Designing a minibinder against a phage PEGA domain protein

A tryptophan in a loop is the landmark of this binding site, which is otherwise mostly beta strand, with charged and hydrophobic side chains close together. The target is a PEGA domain-containing protein from an uncultured Caudovirales phage, and the binder is an 88-residue miniprotein. All structures and binding verdicts here are computed, not measured.

Target sequence, possibly a single domain: MKEHLITVDVYAHWVDHCPRYRVYVDNDLLTERDFIWQPREVYICENILVTLAPGTHTVTIEQVSAHGKIEAKNITVDGVASATEFTITE

Starting binder: MDELEKKAEEVLEKNDKKIKKILGLDEDDEVEYYIEPIEYYEDKDRVSQEFEVEVKKEDESYDMLINVFKYLDPSPRFSTPTISVVKQ

Here is the predicted structure of the unmutated complex.
């Protein structure tokens, strides 16, 4: 098992109530917060330092509020562009 | 100083080089970390404290967030660290 860096850019859109989101790797909840920043041009870069075995893994950004809209973009694993599902070979 | 704040300081110390890389700094740069608790959450299954972190290098300052999660069931453990940077 080896430590990896996953990055995800989190964007939000809302008017009256800021949305809340969670960050998972596989089924492990790593953080949760209200996206309190104005949605104009601000995004949150999540840097996840996680130890992973070889195999298939997922990174998930889940909106847990009814209000607003959360979008996840620009996923990377160890600096390489990735999808939400990715494979660790070593 | 409480347990969650001590854990936050531990996360910063253990990940000093990686934080510098995330912020675009040289890993050999000397920085100071200043933390301030901003949001606390607790229920029967977990506790967490979010911190605002100022990373100071000479006359420059960088802001980030860390969220310290402690799960209570089945036994106490801290989650994997996540370092969040607000971008414009």

Residues belong to the binder unless marked as the target's. In the starting model, Pro81 and the fourth-strand residues Ile83, Val85 and Lys87 pair backbone to backbone with target Leu49, Asn47, Cys45 and Tyr43. The second and third strands add salt bridges and packing, and the first helix rests against the paired target strand. Each design is made from, and compared with, the best so far, called the reference.

When Asn15 to Tyr and Lys87 to Arg are introduced, the predicted complex is about as tight as before. In the first helix, Tyr15 keeps the asparagine's contact with target Leu49 and adds packing and a hydrogen bond to target Glu3. Arg87 preserves the pairing with target Tyr43 but loses contact with target Cys45. Gains and losses may cancel, and the starting binder remains the reference.

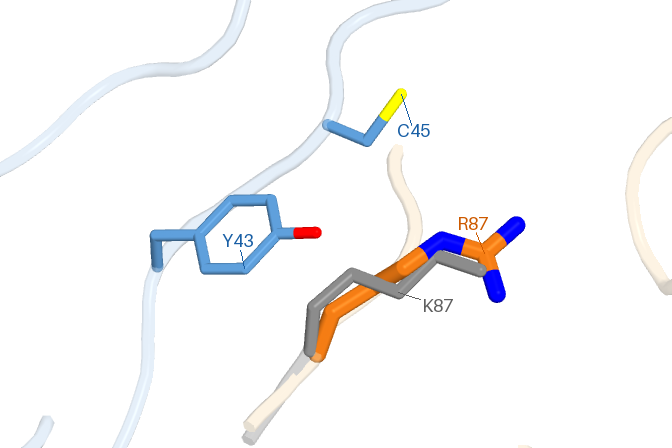
Lys87 to Arg beside target Tyr43 and Cys45, with the old side chain gray, the new one orange and target residues blue. Only one of the repeated predictions is pictured each time, with dashes for its possible hydrogen bonds; the text follows the consensus of the predictions, so the two can differ.

Our model estimates that Glu39 to Asp with Tyr71 to Leu diminishes binding. Shortening the first-strand acid still leaves a negative charge near target Asp34. On the third strand, Tyr71 lies against target Leu29 and hydrogen bonds to its backbone, whereas leucine has no polar side-chain group and hardly reaches it. That loss may contribute, as may the lost pairing of Pro81 with target Leu49. Neither change is kept.

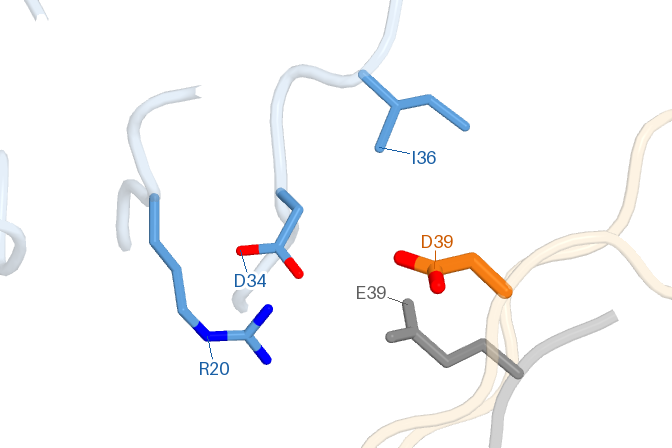
Glu39 to Asp, with target Arg20, Asp34 and Ile36.

Should Arg46 to Glu and Glu50 to Ile be adopted, the target is expected to be held more weakly. These second-strand residues originally form salt bridges, Arg46 with target Glu32 and Glu50 with target Arg33. Now Glu46 faces a like charge, and Ile50 touches the arginine without balancing it. Poorer charge matching is the likely cost, and the reference stands.

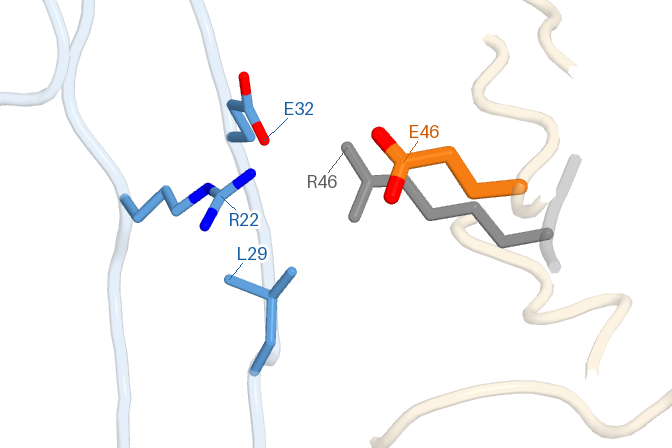
Arg46 to Glu, with target Arg22, Leu29 and Glu32.

Against the reference, Lys18 to Asn with Glu50 to Tyr is predicted to be far worse. Asn18, in the first helix, still touches target Leu49 but gives up the salt bridge to target Glu3. Tyr50 trades its bridge to target Arg33 for a hydrogen bond to the backbone of target Asp34 and packing against target Ile36 and Trp37. The new contacts apparently cannot replace the charge pairs, and both changes are dropped.

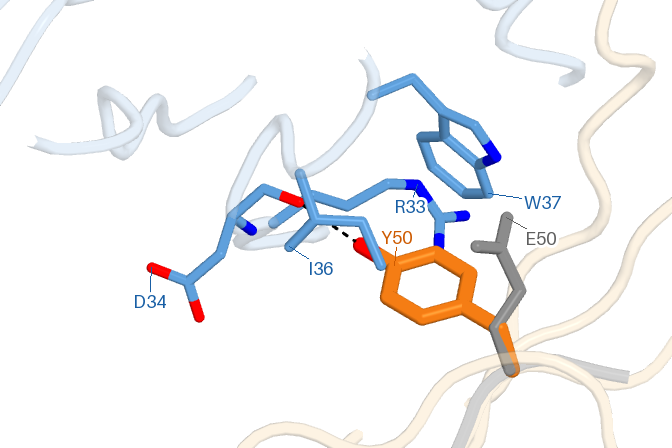
Glu50 to Tyr near target Arg33, Asp34, Ile36 and Trp37, with the old binder laid onto the new pose.

When Val85 to Ala and Lys87 to Gln are introduced, the modelled complex is far weaker. Both positions keep their backbone pairing, though Gln87 leaves target Cys45 and, further away, Arg77 loses its salt bridge to target Asp28. Alanine favors strands less than valine does, which could loosen the fourth strand, but the effects of these discarded changes cannot be separated.

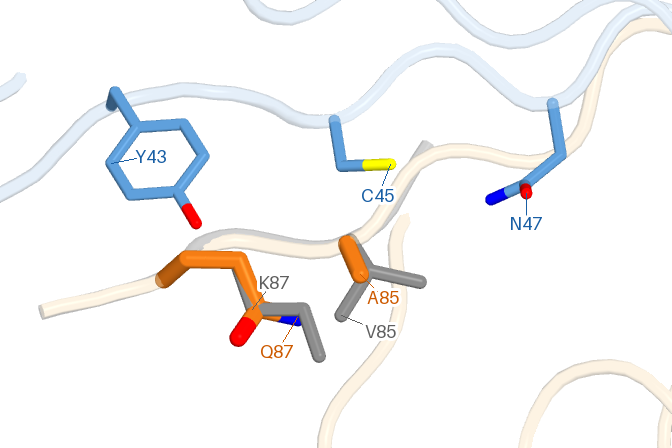
Val85 to Ala and Lys87 to Gln, with target Tyr43, Cys45 and Asn47.

The model estimates that Ile22 to Leu with Lys87 to Arg greatly diminishes binding. Leu22, in the first helix, meets target Asn47 as isoleucine does, and Arg87 again loses target Cys45. Since that arginine is tolerated alongside Tyr15, suspicion falls on the leucine or the combination. The contacts do not explain so large a drop, and the reference is unchanged.

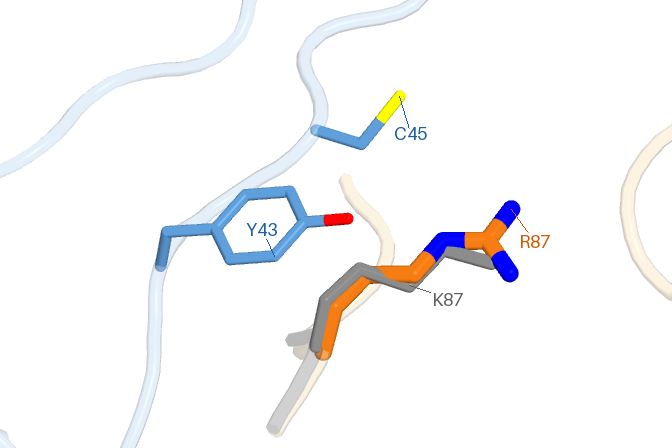
Lys87 to Arg, with target Tyr43 and Cys45.

Should Arg46 to Val and Ile83 to Lys be adopted, the predicted hold on the target becomes much weaker. Valine forfeits the salt bridge to target Glu32 and finds no lasting partner. Lys83 keeps its backbone pairing and reaches target Leu49, but the binder shifts and Tyr71 comes away from target Leu29. Removing a charge pair while placing a charge beside a leucine plausibly unsettles the fit. Neither change carries forward.

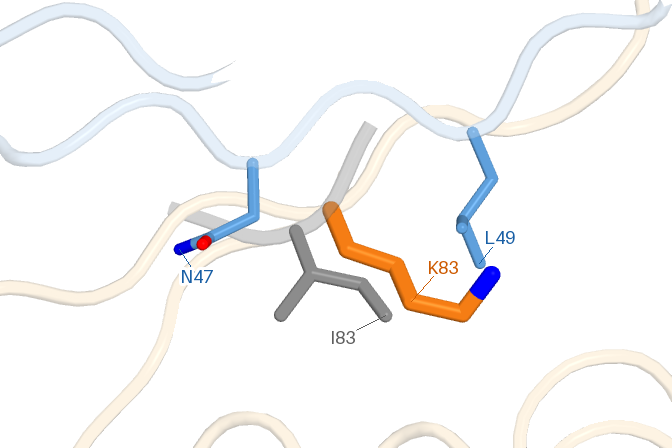
Ile83 to Lys, with target Asn47 and Leu49.

Compared with the reference, Arg46 to Gln with Ser84 to Tyr is computed to be far worse. The model cannot place this binder reliably, so only the old contacts offer clues. Ser84, on the fourth strand, hydrogen bonds to target Arg33 and Glu46, where a tyrosine may be too bulky, and neutral glutamine cannot form a salt bridge with target Glu32. The pair is set aside.

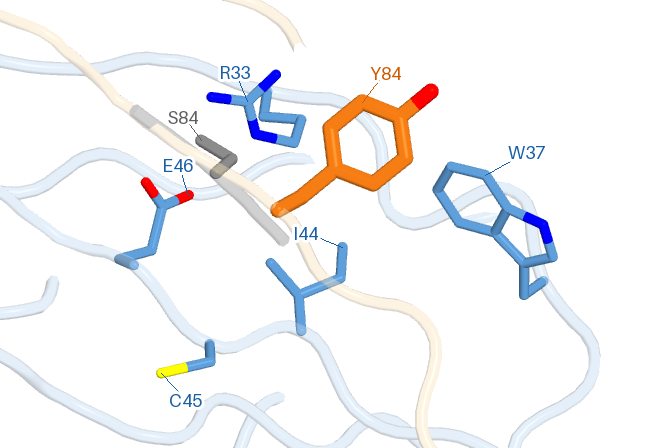
Ser84 to Tyr, with target Arg33, Trp37, Ile44 and Glu46.

When Leu65 to Tyr and Gln88 to Arg are introduced, predicted binding is essentially no different. On the third strand, tyrosine takes over leucine's packing against target Trp37. At the chain's end, Arg88 settles against target Val42, which glutamine only grazes. Both positions seem to have room for larger side chains, but with no clear gain the reference stays.

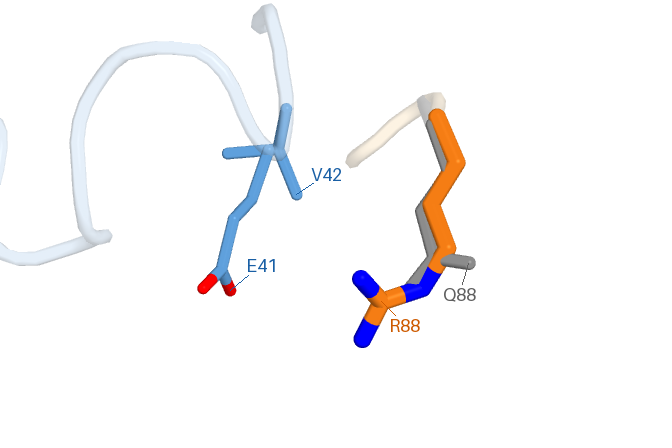
Gln88 to Arg, with target Glu41 and Val42.

Our model estimates that Ser79 to Val with Thr80 to Tyr sharply diminishes binding. Both sit in the loop before the fourth strand. Position 79 only brushes the target either way, but Thr80 rests against target Leu30 and Val50, while Tyr80 makes no stable contact. Hydrogen bonds from Asn67 to target Thr31 and from Tyr71 to target Leu29 also disappear, suggesting that the bulkier loop disturbs the third strand. Both changes are dropped.

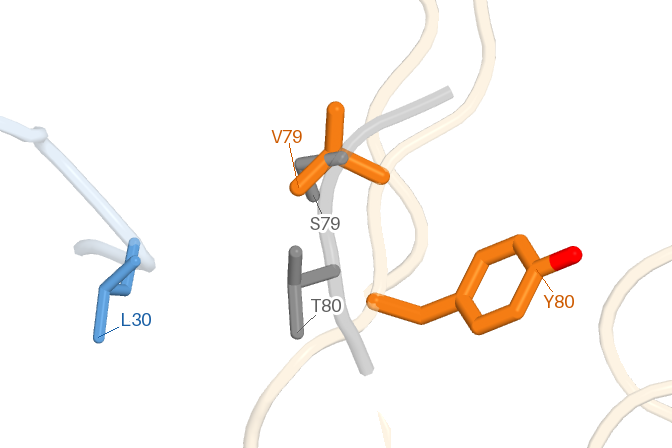
Ser79 to Val and Thr80 to Tyr near target Leu30, with the old binder laid onto the new pose.

Should Ser84 to His and Lys87 to Asp be adopted, the target is expected to be held far more weakly. His84 gains packing and still hydrogen bonds to target Arg33, but no longer to target Glu46. Asp87 loses target Cys45, and both the Arg77 salt bridge and the Pro81 pairing go. Crowding at 84 and aspartate's poor strand propensity could each contribute. The reference stands.

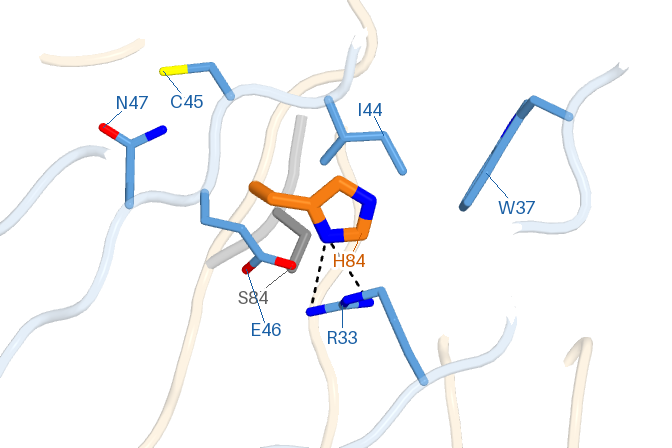
Ser84 to His, with target Arg33, Trp37, Ile44 and Glu46.

Against the reference, Phe69 to Ile with Thr80 to Gln is predicted to be better. On the third strand, Ile69 keeps the ring's contacts with target Leu29 and Thr31 and adds target Leu30. Gln80 leaves that leucine, stays against target Val50 and hydrogen bonds to the backbone of target Thr51. The changes may be complementary, with isoleucine covering the hydrophobic patch while glutamine reaches a polar partner. This design becomes the reference.

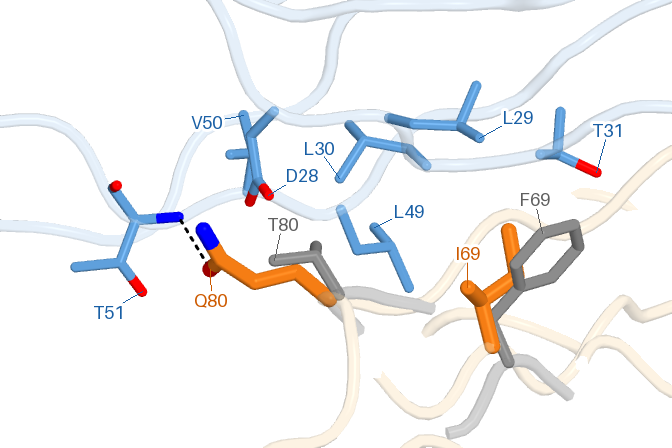
Phe69 to Ile and Thr80 to Gln, with target Leu29, Leu30, Thr31, Val50 and Thr51.

When Ile22 to His and Lys87 to Val are introduced, the predicted complex is far weaker. No dependable binding arrangement emerges. Histidine puts a polar ring where isoleucine fits against target Asn47, and valine lacks the long chain that lysine lays across target Tyr43 and Cys45. Either could matter, and neither is kept.

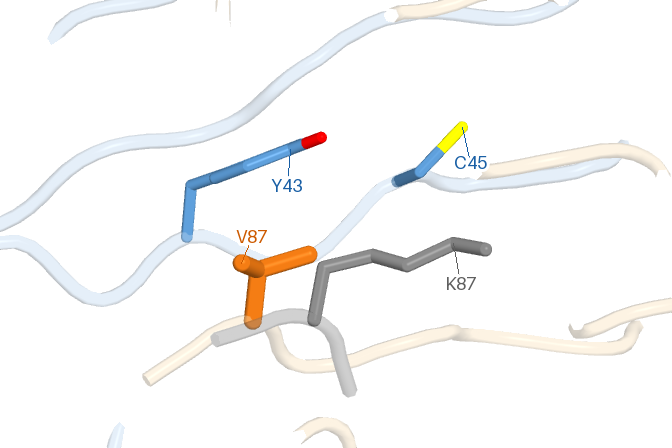
Lys87 to Val, with target Tyr43 and Cys45.

The model estimates that Ile83 to Thr with Lys87 to Val greatly diminishes binding. Again the binder's placement is uncertain. Ile83 bonds to target Asn47 through its backbone, which threonine could also do, so those contacts offer no explanation. Val87 is shared with the previous design, making it a suspect, though it is never tested alone. The reference is unchanged.

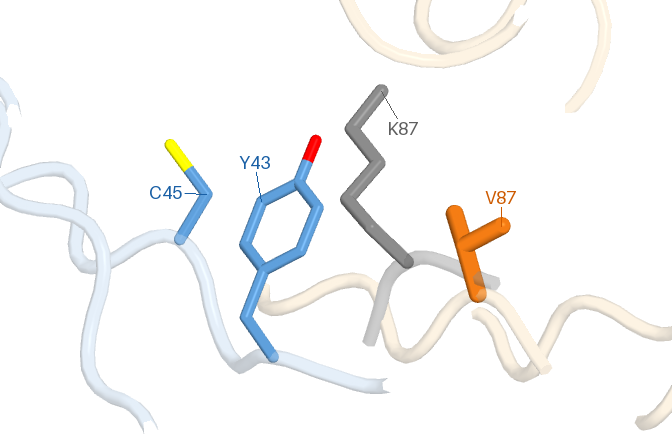
Lys87 to Val beside target Tyr43 and Cys45.

Should Glu50 to Lys and Thr82 to Asp be adopted, the computed hold on the target is much weaker. With no trustworthy structure, charge repulsion is only a reasonable guess. Lysine replaces the acid that pairs with target Arg33, and aspartate takes a fourth-strand position touching target Thr31, Glu46 and Ile48, so each could meet a like charge. Both are discarded.

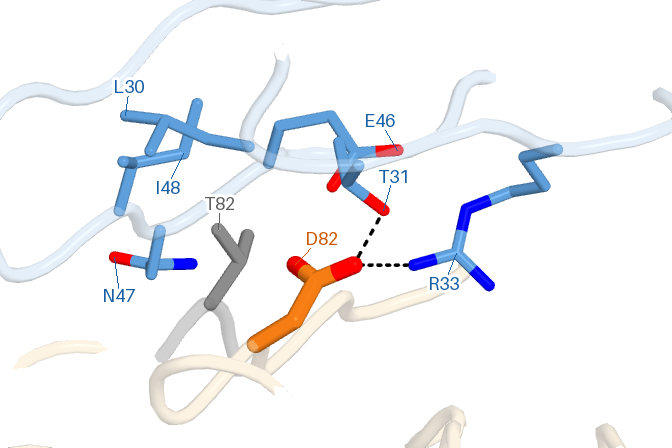
Thr82 to Asp, with target Leu30, Thr31, Glu46 and Ile48.

Compared with the reference, Tyr71 to His with Thr82 to Val is predicted to bind better. His71 preserves the hydrogen bond to the backbone of target Leu29, unlike the earlier leucine, and also packs against that residue. Val82 swaps threonine's hydroxyl for a methyl, keeping contact with target Thr31, Glu46 and Ile48 and adding target Leu30. A similar shape with a greasier surface probably suits this patch, although the credit belongs to the pair. Both changes enter the reference.

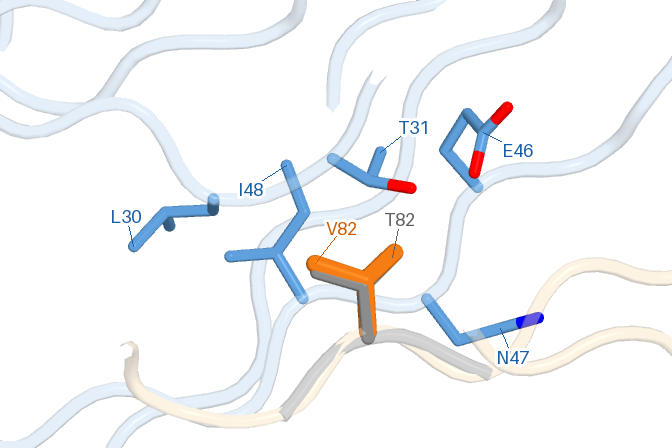
Thr82 to Val, with target Leu30, Thr31, Glu46 and Ile48.

When Gln80 to Tyr and Ser84 to Tyr are introduced, the modelled complex is far weaker. Tyr80 abandons target Val50 and Thr51 for target Leu49. Tyr84 loses serine's hydrogen bonds and pairs with the backbone of target Cys45, while Val82 pairs with target Asn47. Those partners normally belong to Val85 and Ile83, so the strand appears to slip by a residue, perhaps to accommodate the rings. Neither change is kept.

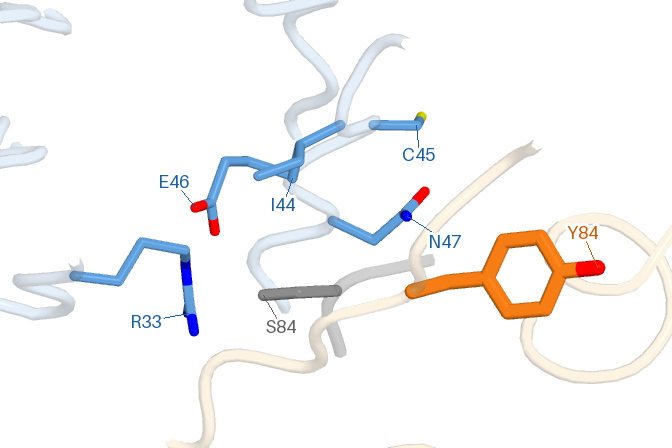
Ser84 to Tyr, with target Arg33, Cys45, Glu46 and Asn47.

The best design overall carries Phe69 to Ile, Tyr71 to His, Thr80 to Gln and Thr82 to Val. It is predicted to bind far better than the start, with a confidently modelled interface.

Final binder: MDELEKKAEEVLEKNDKKIKKILGLDEDDEVEYYIEPIEYYEDKDRVSQEFEVEVKKEDESYDMLINVIKHLDPSPRFSQPVISVVKQ

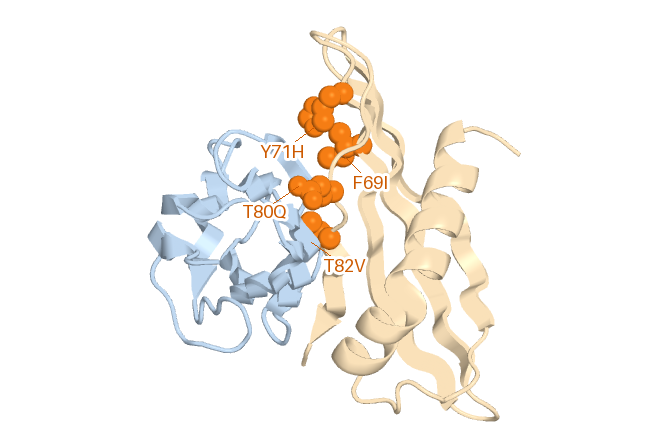
The final complex, with the target pale blue, the binder pale orange and side chains that differ from the start as orange spheres.

The predictions favor a binder that keeps Pro81, Ile83, Val85 and Lys87 in register with the target strand, with Leu65 and Val86 against target Trp37. Around target Leu30 they favor branched hydrophobic side chains at 69 and 82, flanked by residues at 71 and 80 that can hydrogen bond to the target backbone. They also favor a small polar residue at 84 and matched charges: Lys18, Arg46 and Arg77 opposite target Glu3, Glu32 and Asp28, and Glu50 opposite target Arg33.

Because the changes come in pairs, warnings about single positions are inferences. Still, the predictions argue against aromatic rings at 80 or 84, an acid at 82 and breaking those salt bridges, and they give no reason to replace Ile22, Ile83, Val85 or Lys87.